Interface mutations in a minibinder against a hydrogenase maturation protease

The target was a hydrogenase maturation protease from Haloferacales, possibly a single domain of it. The site was a mostly helical, largely nonpolar surface bordered by acidic residues. All structures here were computed, and every effect on binding was judged from a modelled interface rather than measured.

Target sequence: MRDSDGSGSLDPQSAAERGQTVSDQPRPGSGHGHSKGRSYGTTAGLIAGDRSASQLVVGVGYPYLSDLAVGNVVADRLGKCQLPDVAVADCSHTPIAAYQTITVGEYDTVVVVGARKRGDGLNTGTPSADPGRIHTYPTADVPVPESDIVDRLAECAMGSNTVENVVITTKALGEFPADSTVIDIEPEYDSWGLTVDEFSPSVADRFDDLLDRVLECLERDYSLE

Starting binder sequence: SRRDELLAALIAYIMLADNGGNIDPDDDAAVQELADSFRGYSGKTMSLATARRILREAKKRFD

A model of the two together, with the target as the first chain:
């Protein structure tokens, strides 16, 4: 049994519970090299803004997996804000689509946001070491160990769409802009929920702070006026 | 290049996952699909010999 509940892959979503990217997001998984709905103009791969924006926010996670959906919810909220000069992507299914979104544009900065577990054992069902804690760090600080990179890419292909894997895939296959940041929050719950935003109290209590951290990061680039 | 081969490997793993591992690396159609997908994502051309090698390696790891 493949991981059908977390797999975003190049369009097997139509098989399970995933809504499809019927919007103008790129569809490399549905047909390679533009089978139908390939990139068009300035908005391909994005839920808000376009590739001419100077900043990109990428929300990463798994809708319906409790706190692991937090990045997707941040992306949805920011996409609705229509921030000037900011593009937004929701990368809920495939790290290769995230890598393409990040590298096809000429963004000055990228902010990657989502949940990331910490602790001695990173088991499904086990809370992170400090649930609700928010971390901010440059993408440059995320190691890309050469000895493990092929195994990590295989994980990505099997549907492991985590903040770390999006960053590793992007660094292995391309580059982030030099001034790029990860903002993650430690999850408590990672079980299936009935709604896309069924957060634990630990994450729910910190959601506005997480959103503020992302917005602060974006304004740092605007202050150079 | 190493990045080109990593991208092709990622595409090959996705093809395998979508098909439950039922891809024959000796089938010229499957090899051509990998090469075509690589061109779609990267804009670069990959030889069929290279694509076949990558698909074989991915199949061995998948199995």
């Amino acid at each position: 049994m493949r991981d059908s509940d977390g797999s975003g892959s190049l369009d097997p979503q139509s098989a399970a519970e995933r809504g499809q990217t019927v919007s103008d997001q790129p569809r490399p998984g549905s047909g390679h090299g533009h089978s139908k709905g390939r990139s068009y103009g300035t908005t391909a791969g994005l839920i808000a803004g376009d590739r001419s924006a100077s900043q990109l926010v990428v929300g990463v996670g798994y809708p319906y997996l409790s706190d692991l959906a937090v990045g997707n919810v941040v992306a949805d909220r920011l996409g609705k804000c229509q921030l000037p000069d900011v593009a937004v992507a929701d990368c809920s299914h495939t790290p290769i689509a995230a890598y393409q979104t990040i590298t096809v544009g000429e963004y000055d900065t990228v902010v990657v946001v989502g949940a990331r577990k910490r602790g001695d054992g990173l088991n499904t069902g086990t809370p992170s070491a400090d649930p609700g804690r928010i971390h901010t760090y440059p993408t440059a600080d995320v190691p890309v160990p050469e000895s493990d990179i092929v195994d990590r890419l295989a994980e990505c292909a099997m549907g492991s769409n985590t903040v770390e894997n999006v960053v590793i895939t992007t660094k292995a296959l391309g580059e982030f802009p030099a001034d790029s940041t990860v903002i993650d929050i430690e999850p408590e719950y990672d079980s299936w929920g009935l709604t896309v935003d069924e957060f634990s109290p630990s994450v729910a209590d910190r959601f506005d702070d997480l959103l503020d951290r992302v917005l602060e990061c974006l304004e740092r680039d605007y202050s150079l006026e | 290049s190493r990045r080109d081969e990593l991208l092709a490997a990622l595409i090959a793993y996705i093809m395998l996952a979508d098909n439950g591992g039922n891809i024959d690396p000796d089938d010229d159609a499957a090899v051509q699909e990998l090469a075509d997908s690589f061109r779609g994502y990267s804009g670069k051309t990959m030889s069929l010999a290279t694509a076949r090698r990558i698909l074989r390696e991915a199949k061995k790891r998948f199995d």

The binder had 63 residues in three helices, the first of which lay against target I96, V150, L153, A157 and L173. Each mutant was built on the best design so far, called the template.

The first mutant combined R to H at position 3, L to A at position 7 and Y to F at position 41. Binder R3 had touched target L173 and G174, L7 had touched I96 and L173, and Y41 had touched I96 and Q100. Predicted affinity was lower than the template's. The mutant could not be placed reliably, so no single cause emerged.

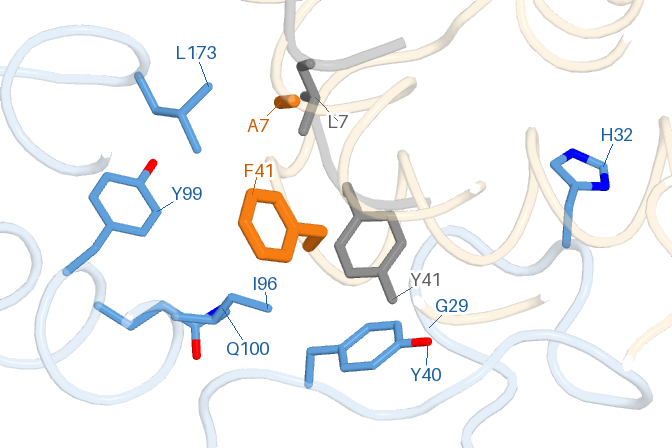
Y to F at position 41 and L to A at position 7, with old side chains gray, new ones orange, and target residues, including I96, Q100 and L173, blue. Throughout, dashed lines are the polar contacts of just the one model drawn; the text counts only contacts that most of the models share.

I to V at position 14 shortened a side chain resting on target I96 and A157. This left predicted binding about as it was, and the mutation was not kept. The binder shifted and V14 touched only A157, suggesting that its contact with I96 was dispensable.

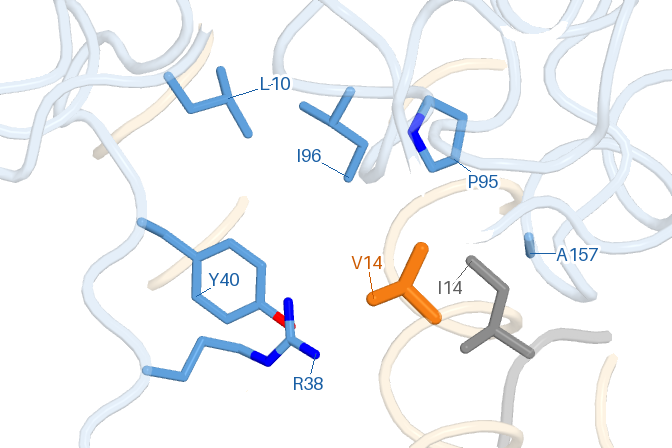
I to V at position 14, near target P95, I96 and A157.

Next came D to E at position 18, S to E at position 37 and R to Y at position 61. Binder D18 had lacked a steady partner, S37 had grazed target H32, and R61 had touched target V150 and formed a salt bridge with D151. The result was a predicted improvement in binding, and this mutant became the template. In a shifted pose, both glutamates formed salt bridges with target R38, while Y61 lay against target D151, A154 and M158. Either the charge pairing or the aromatic packing may have helped.

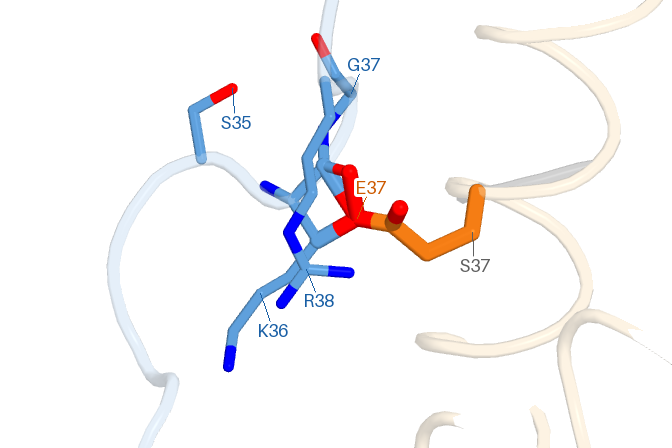
S to E at position 37, near target K36 and R38.

D to P at position 27 altered a loop residue with no lasting target contact. It was predicted to be roughly neutral for binding and was dropped. Although the pose moved, the proline also stayed clear of the interface.

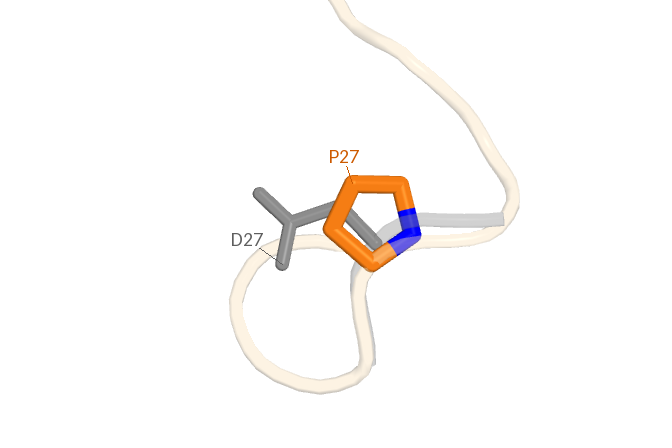
D to P at position 27, with no target residue near enough to draw.

Another mutant carried D to E at position 28, Y to V at position 41 and K to R at position 59. Only Y41 had engaged the target, touching R38, Y40, I96 and Q100. The mutant performed much like the template in the prediction and was not adopted. The binder moved and V41 lost the ring's packing but kept a backbone hydrogen bond to target Q100, so the ring appeared unnecessary in this setting.

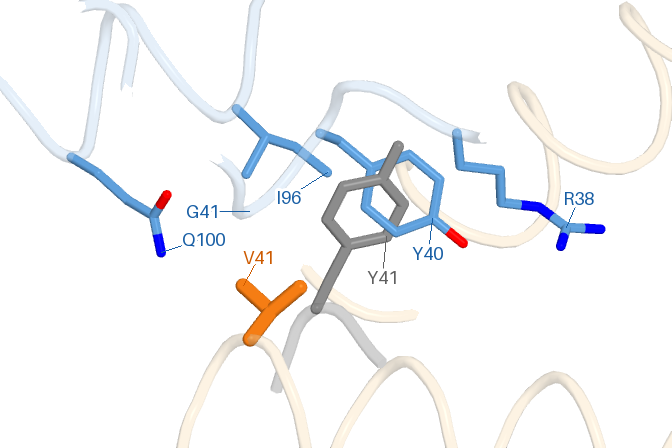
Y to V at position 41, near target R38, Y40, I96 and Q100.

L to I at position 10 changed a residue nestled among target P95, I96 and L153. With this swap the design ended up a weaker predicted binder, with no dependable pose, and the template stood. Isoleucine matches leucine in size but branches closer to the backbone, which probably suited this spot or its helix less well.

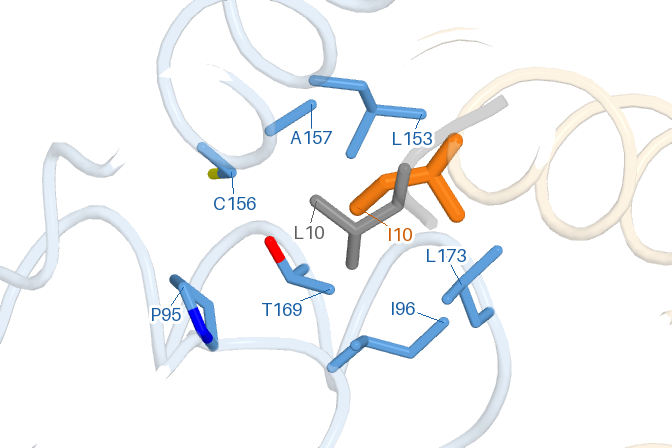
L to I at position 10, near target P95, I96 and L153.

D to E at position 28, away from the interface, was then tried alone. Predicted affinity seemed about the same, so the template was retained. The pose shifted, but the longer acid likewise found no steady partner.

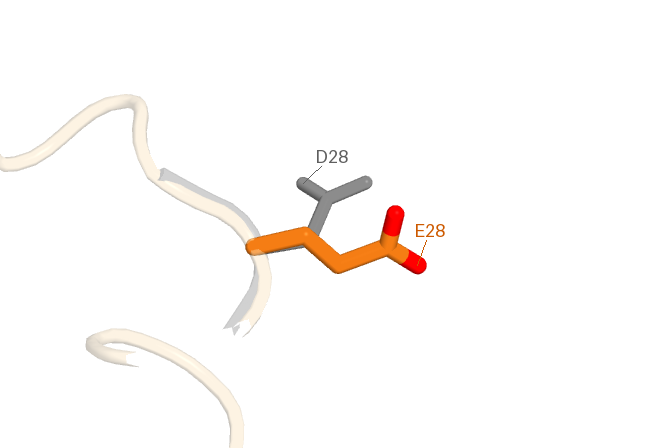
D to E at position 28, with no target residue in drawing range.

M to E at position 15, E to L at position 18 and R to Y at position 53 followed together. Of the old residues, only E18 had a steady contact, its salt bridge with target R38. The mutations greatly weakened predicted binding and were discarded. No reliable pose remained; losing the bridge may have contributed, but was not tested alone.

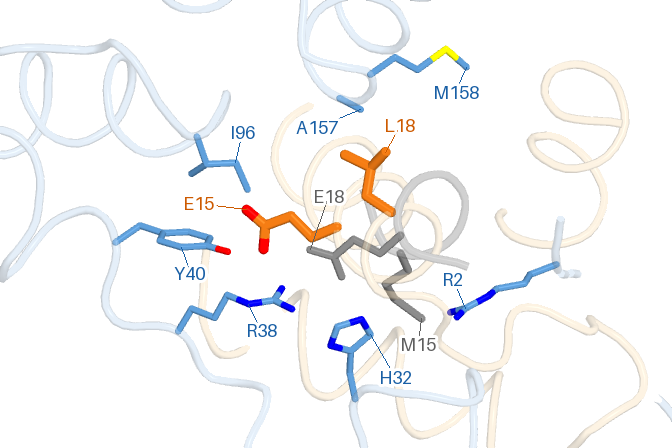
E to L at position 18 and M to E at position 15, near target R38, Y40 and I96.

The next mutant joined R to W at position 3, L to S at position 48 and F to M at position 62. Binder R3 had touched target L173 and hydrogen-bonded to the G174 backbone, F62 had touched target M158, and L48 had no stable contact. The result was a large predicted loss of binding, and the template stayed. The mutant's placement was uncertain. Tryptophan may have failed to reproduce arginine's hydrogen bond, though the other mutations could also have disturbed the fold or interface.

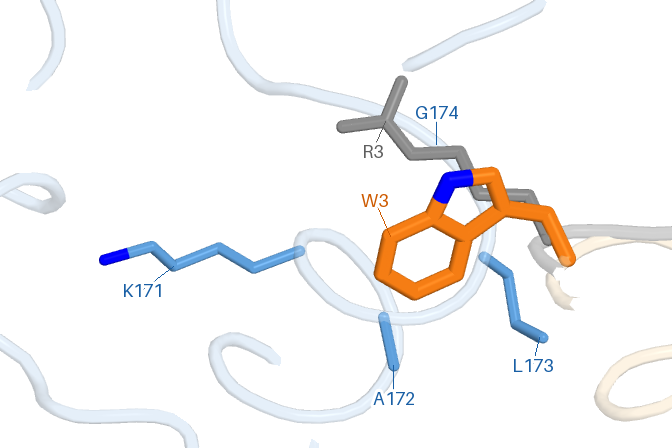
R to W at position 3, near target K171, A172, L173 and G174.

Y to M at position 13 replaced a ring spanning target V150, L153, A154 and A157. It was predicted to be highly beneficial for binding and was carried forward. The binder resettled, with M13 touching just L153 and A154. A slimmer nonpolar side chain plausibly let the two helices fit together better.

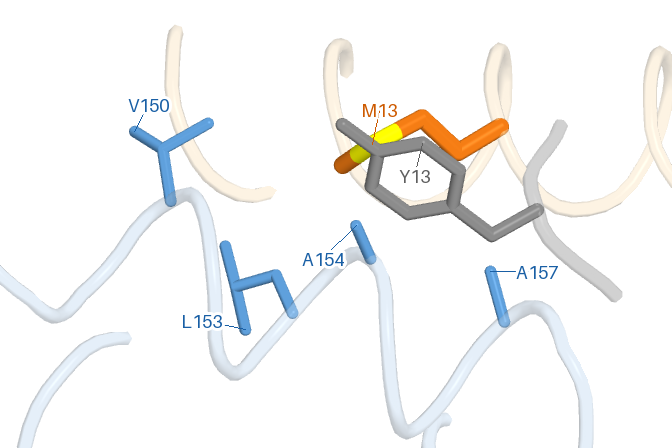
Y to M at position 13, near target V150, L153, A154 and A157.

R to Q at position 2, L to I at position 10 and E to R at position 18 were assessed together. Binder R2 had paired with target E146, L10 had touched target P95, I96, L153 and A157, and E18 by now lay against target H34. The mutant fell far short of the template in the prediction and had no trustworthy pose. The isoleucine had already been unfavorable alone, so the cost of the charge changes remained unknown.

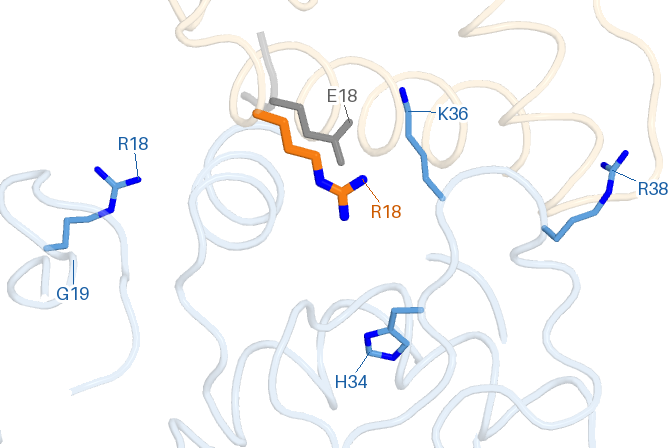
E to R at position 18, near target H34, K36 and R38.

M to L at position 13 revisited the residue facing target L153 and A154. The design ended up a stronger predicted binder and became the template. Leucine kept the same partners, while the pose shifted and binder Y41 lost its backbone hydrogen bond to target Q100. These contacts did not explain the gain, though leucine's lower flexibility may have helped.

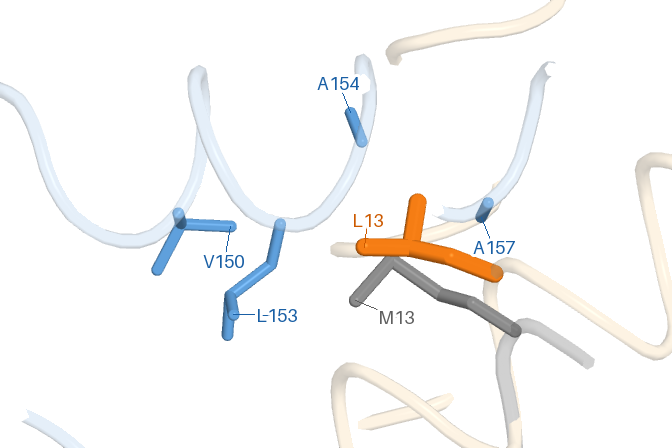
M to L at position 13, near target L153 and A154.

A further mutant combined L to R at position 6, L to H at position 13 and M to E at position 15. Binder L6 had touched target I149 and L153, L13 had touched L153 and A154, and M15 had no regular partner. Predicted affinity was far lower, and the mutant was set aside. It could not be positioned with confidence, plausibly because charged or polar groups now faced a nonpolar patch.

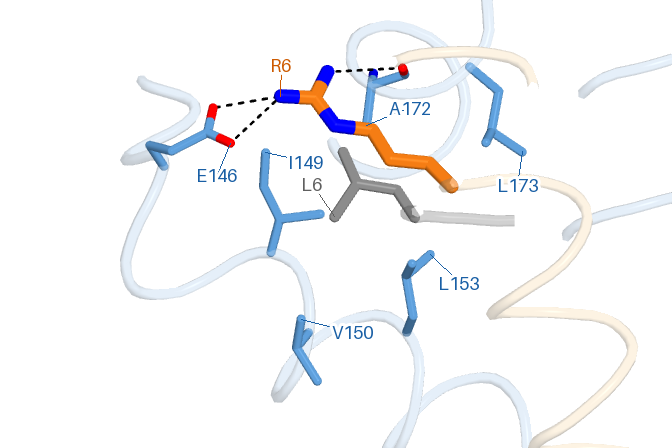
L to R at position 6, near target I149, V150 and L153.

R to H at position 3 was then made alone. The arginine had lain against target L173 and G174, hydrogen-bonded to the G174 backbone and formed a salt bridge with E175. The mutation sharply weakened predicted binding and was rejected. In the altered pose, H3 touched only L173, and binder Y41 gained contact with target R38. Histidine, shorter and mostly uncharged, probably could not replace arginine's polar interactions.

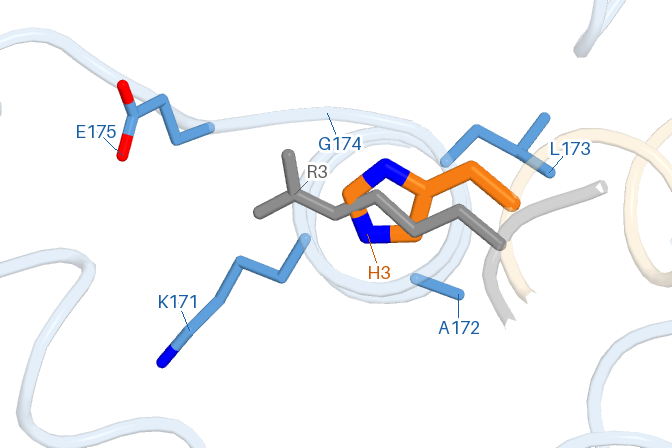
R to H at position 3, near target L173, G174 and E175.

L to F at position 7, A to M at position 9 and I to V at position 14 were made together. Binder L7 had touched target Y99 and L173, A9 had no steady contact, and I14 had touched target I96 and A157. The result was improved predicted binding, and all three were kept. As the binder shifted, F7 added target I96, M9 reached target V150 and L153, and V14 retained its partners. Since valine alone had been neutral on an earlier template, the larger side chains at 7 and 9 were the likelier contributors, though neither was isolated.

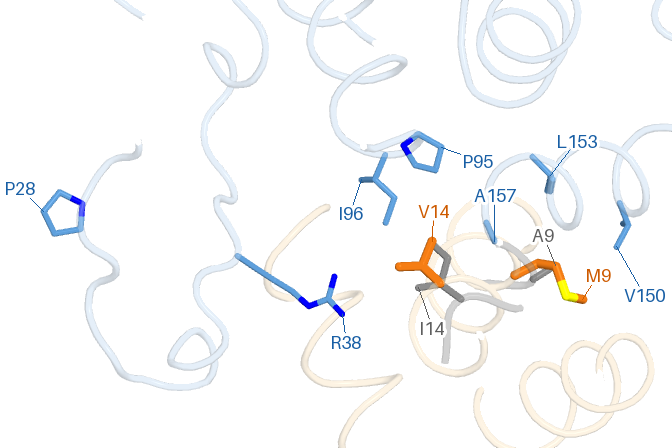
I to V at position 14 and A to M at position 9, near target I96, V150, L153 and A157.

That mutant was the best design overall, with a confidently modelled interface and far better predicted binding than the start. It differed from the start in carrying F7, M9, L13, V14, E18, E37 and Y61.

Final binder sequence: SRRDELFAMLIALVMLAENGGNIDPDDDAAVQELADEFRGYSGKTMSLATARRILREAKKYFD

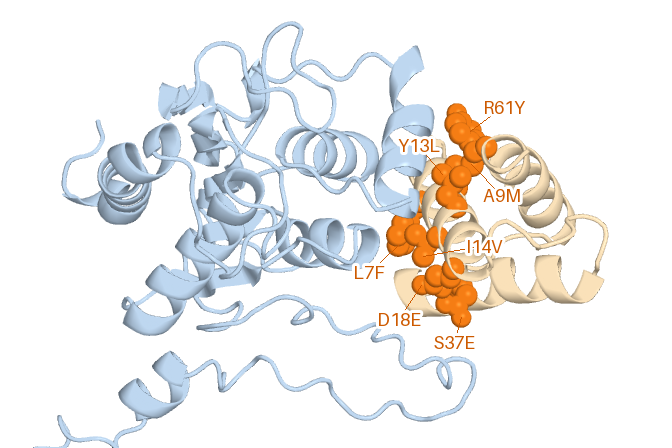
The whole final complex, with the target pale blue, the binder pale orange and side chains that differ from the start as orange spheres.

The predictions favored a nonpolar face on the binder's first helix, with L6, F7, M9, L10, L13 and V14 covering the target around I96, L153 and L173. Shape mattered: leucine was preferred to isoleucine at position 10, and at position 13 leucine surpassed methionine, which far surpassed tyrosine. Position 14 accepted isoleucine or valine. At the edge, arginine was strongly favored at position 3, reaching target G174 and E175, while binder R2 paired with target E146.

Support came from binder Y61 against target V150, D151 and A154, F62 against target M158, and E37 and the more replaceable Y41 against target Y40. The predictions argued most directly against histidine at position 3 and isoleucine at position 10. From combined mutations only, they also discouraged tryptophan at position 3, polar residues at positions 6 and 13, glutamate at position 15, and leucine or arginine at position 18.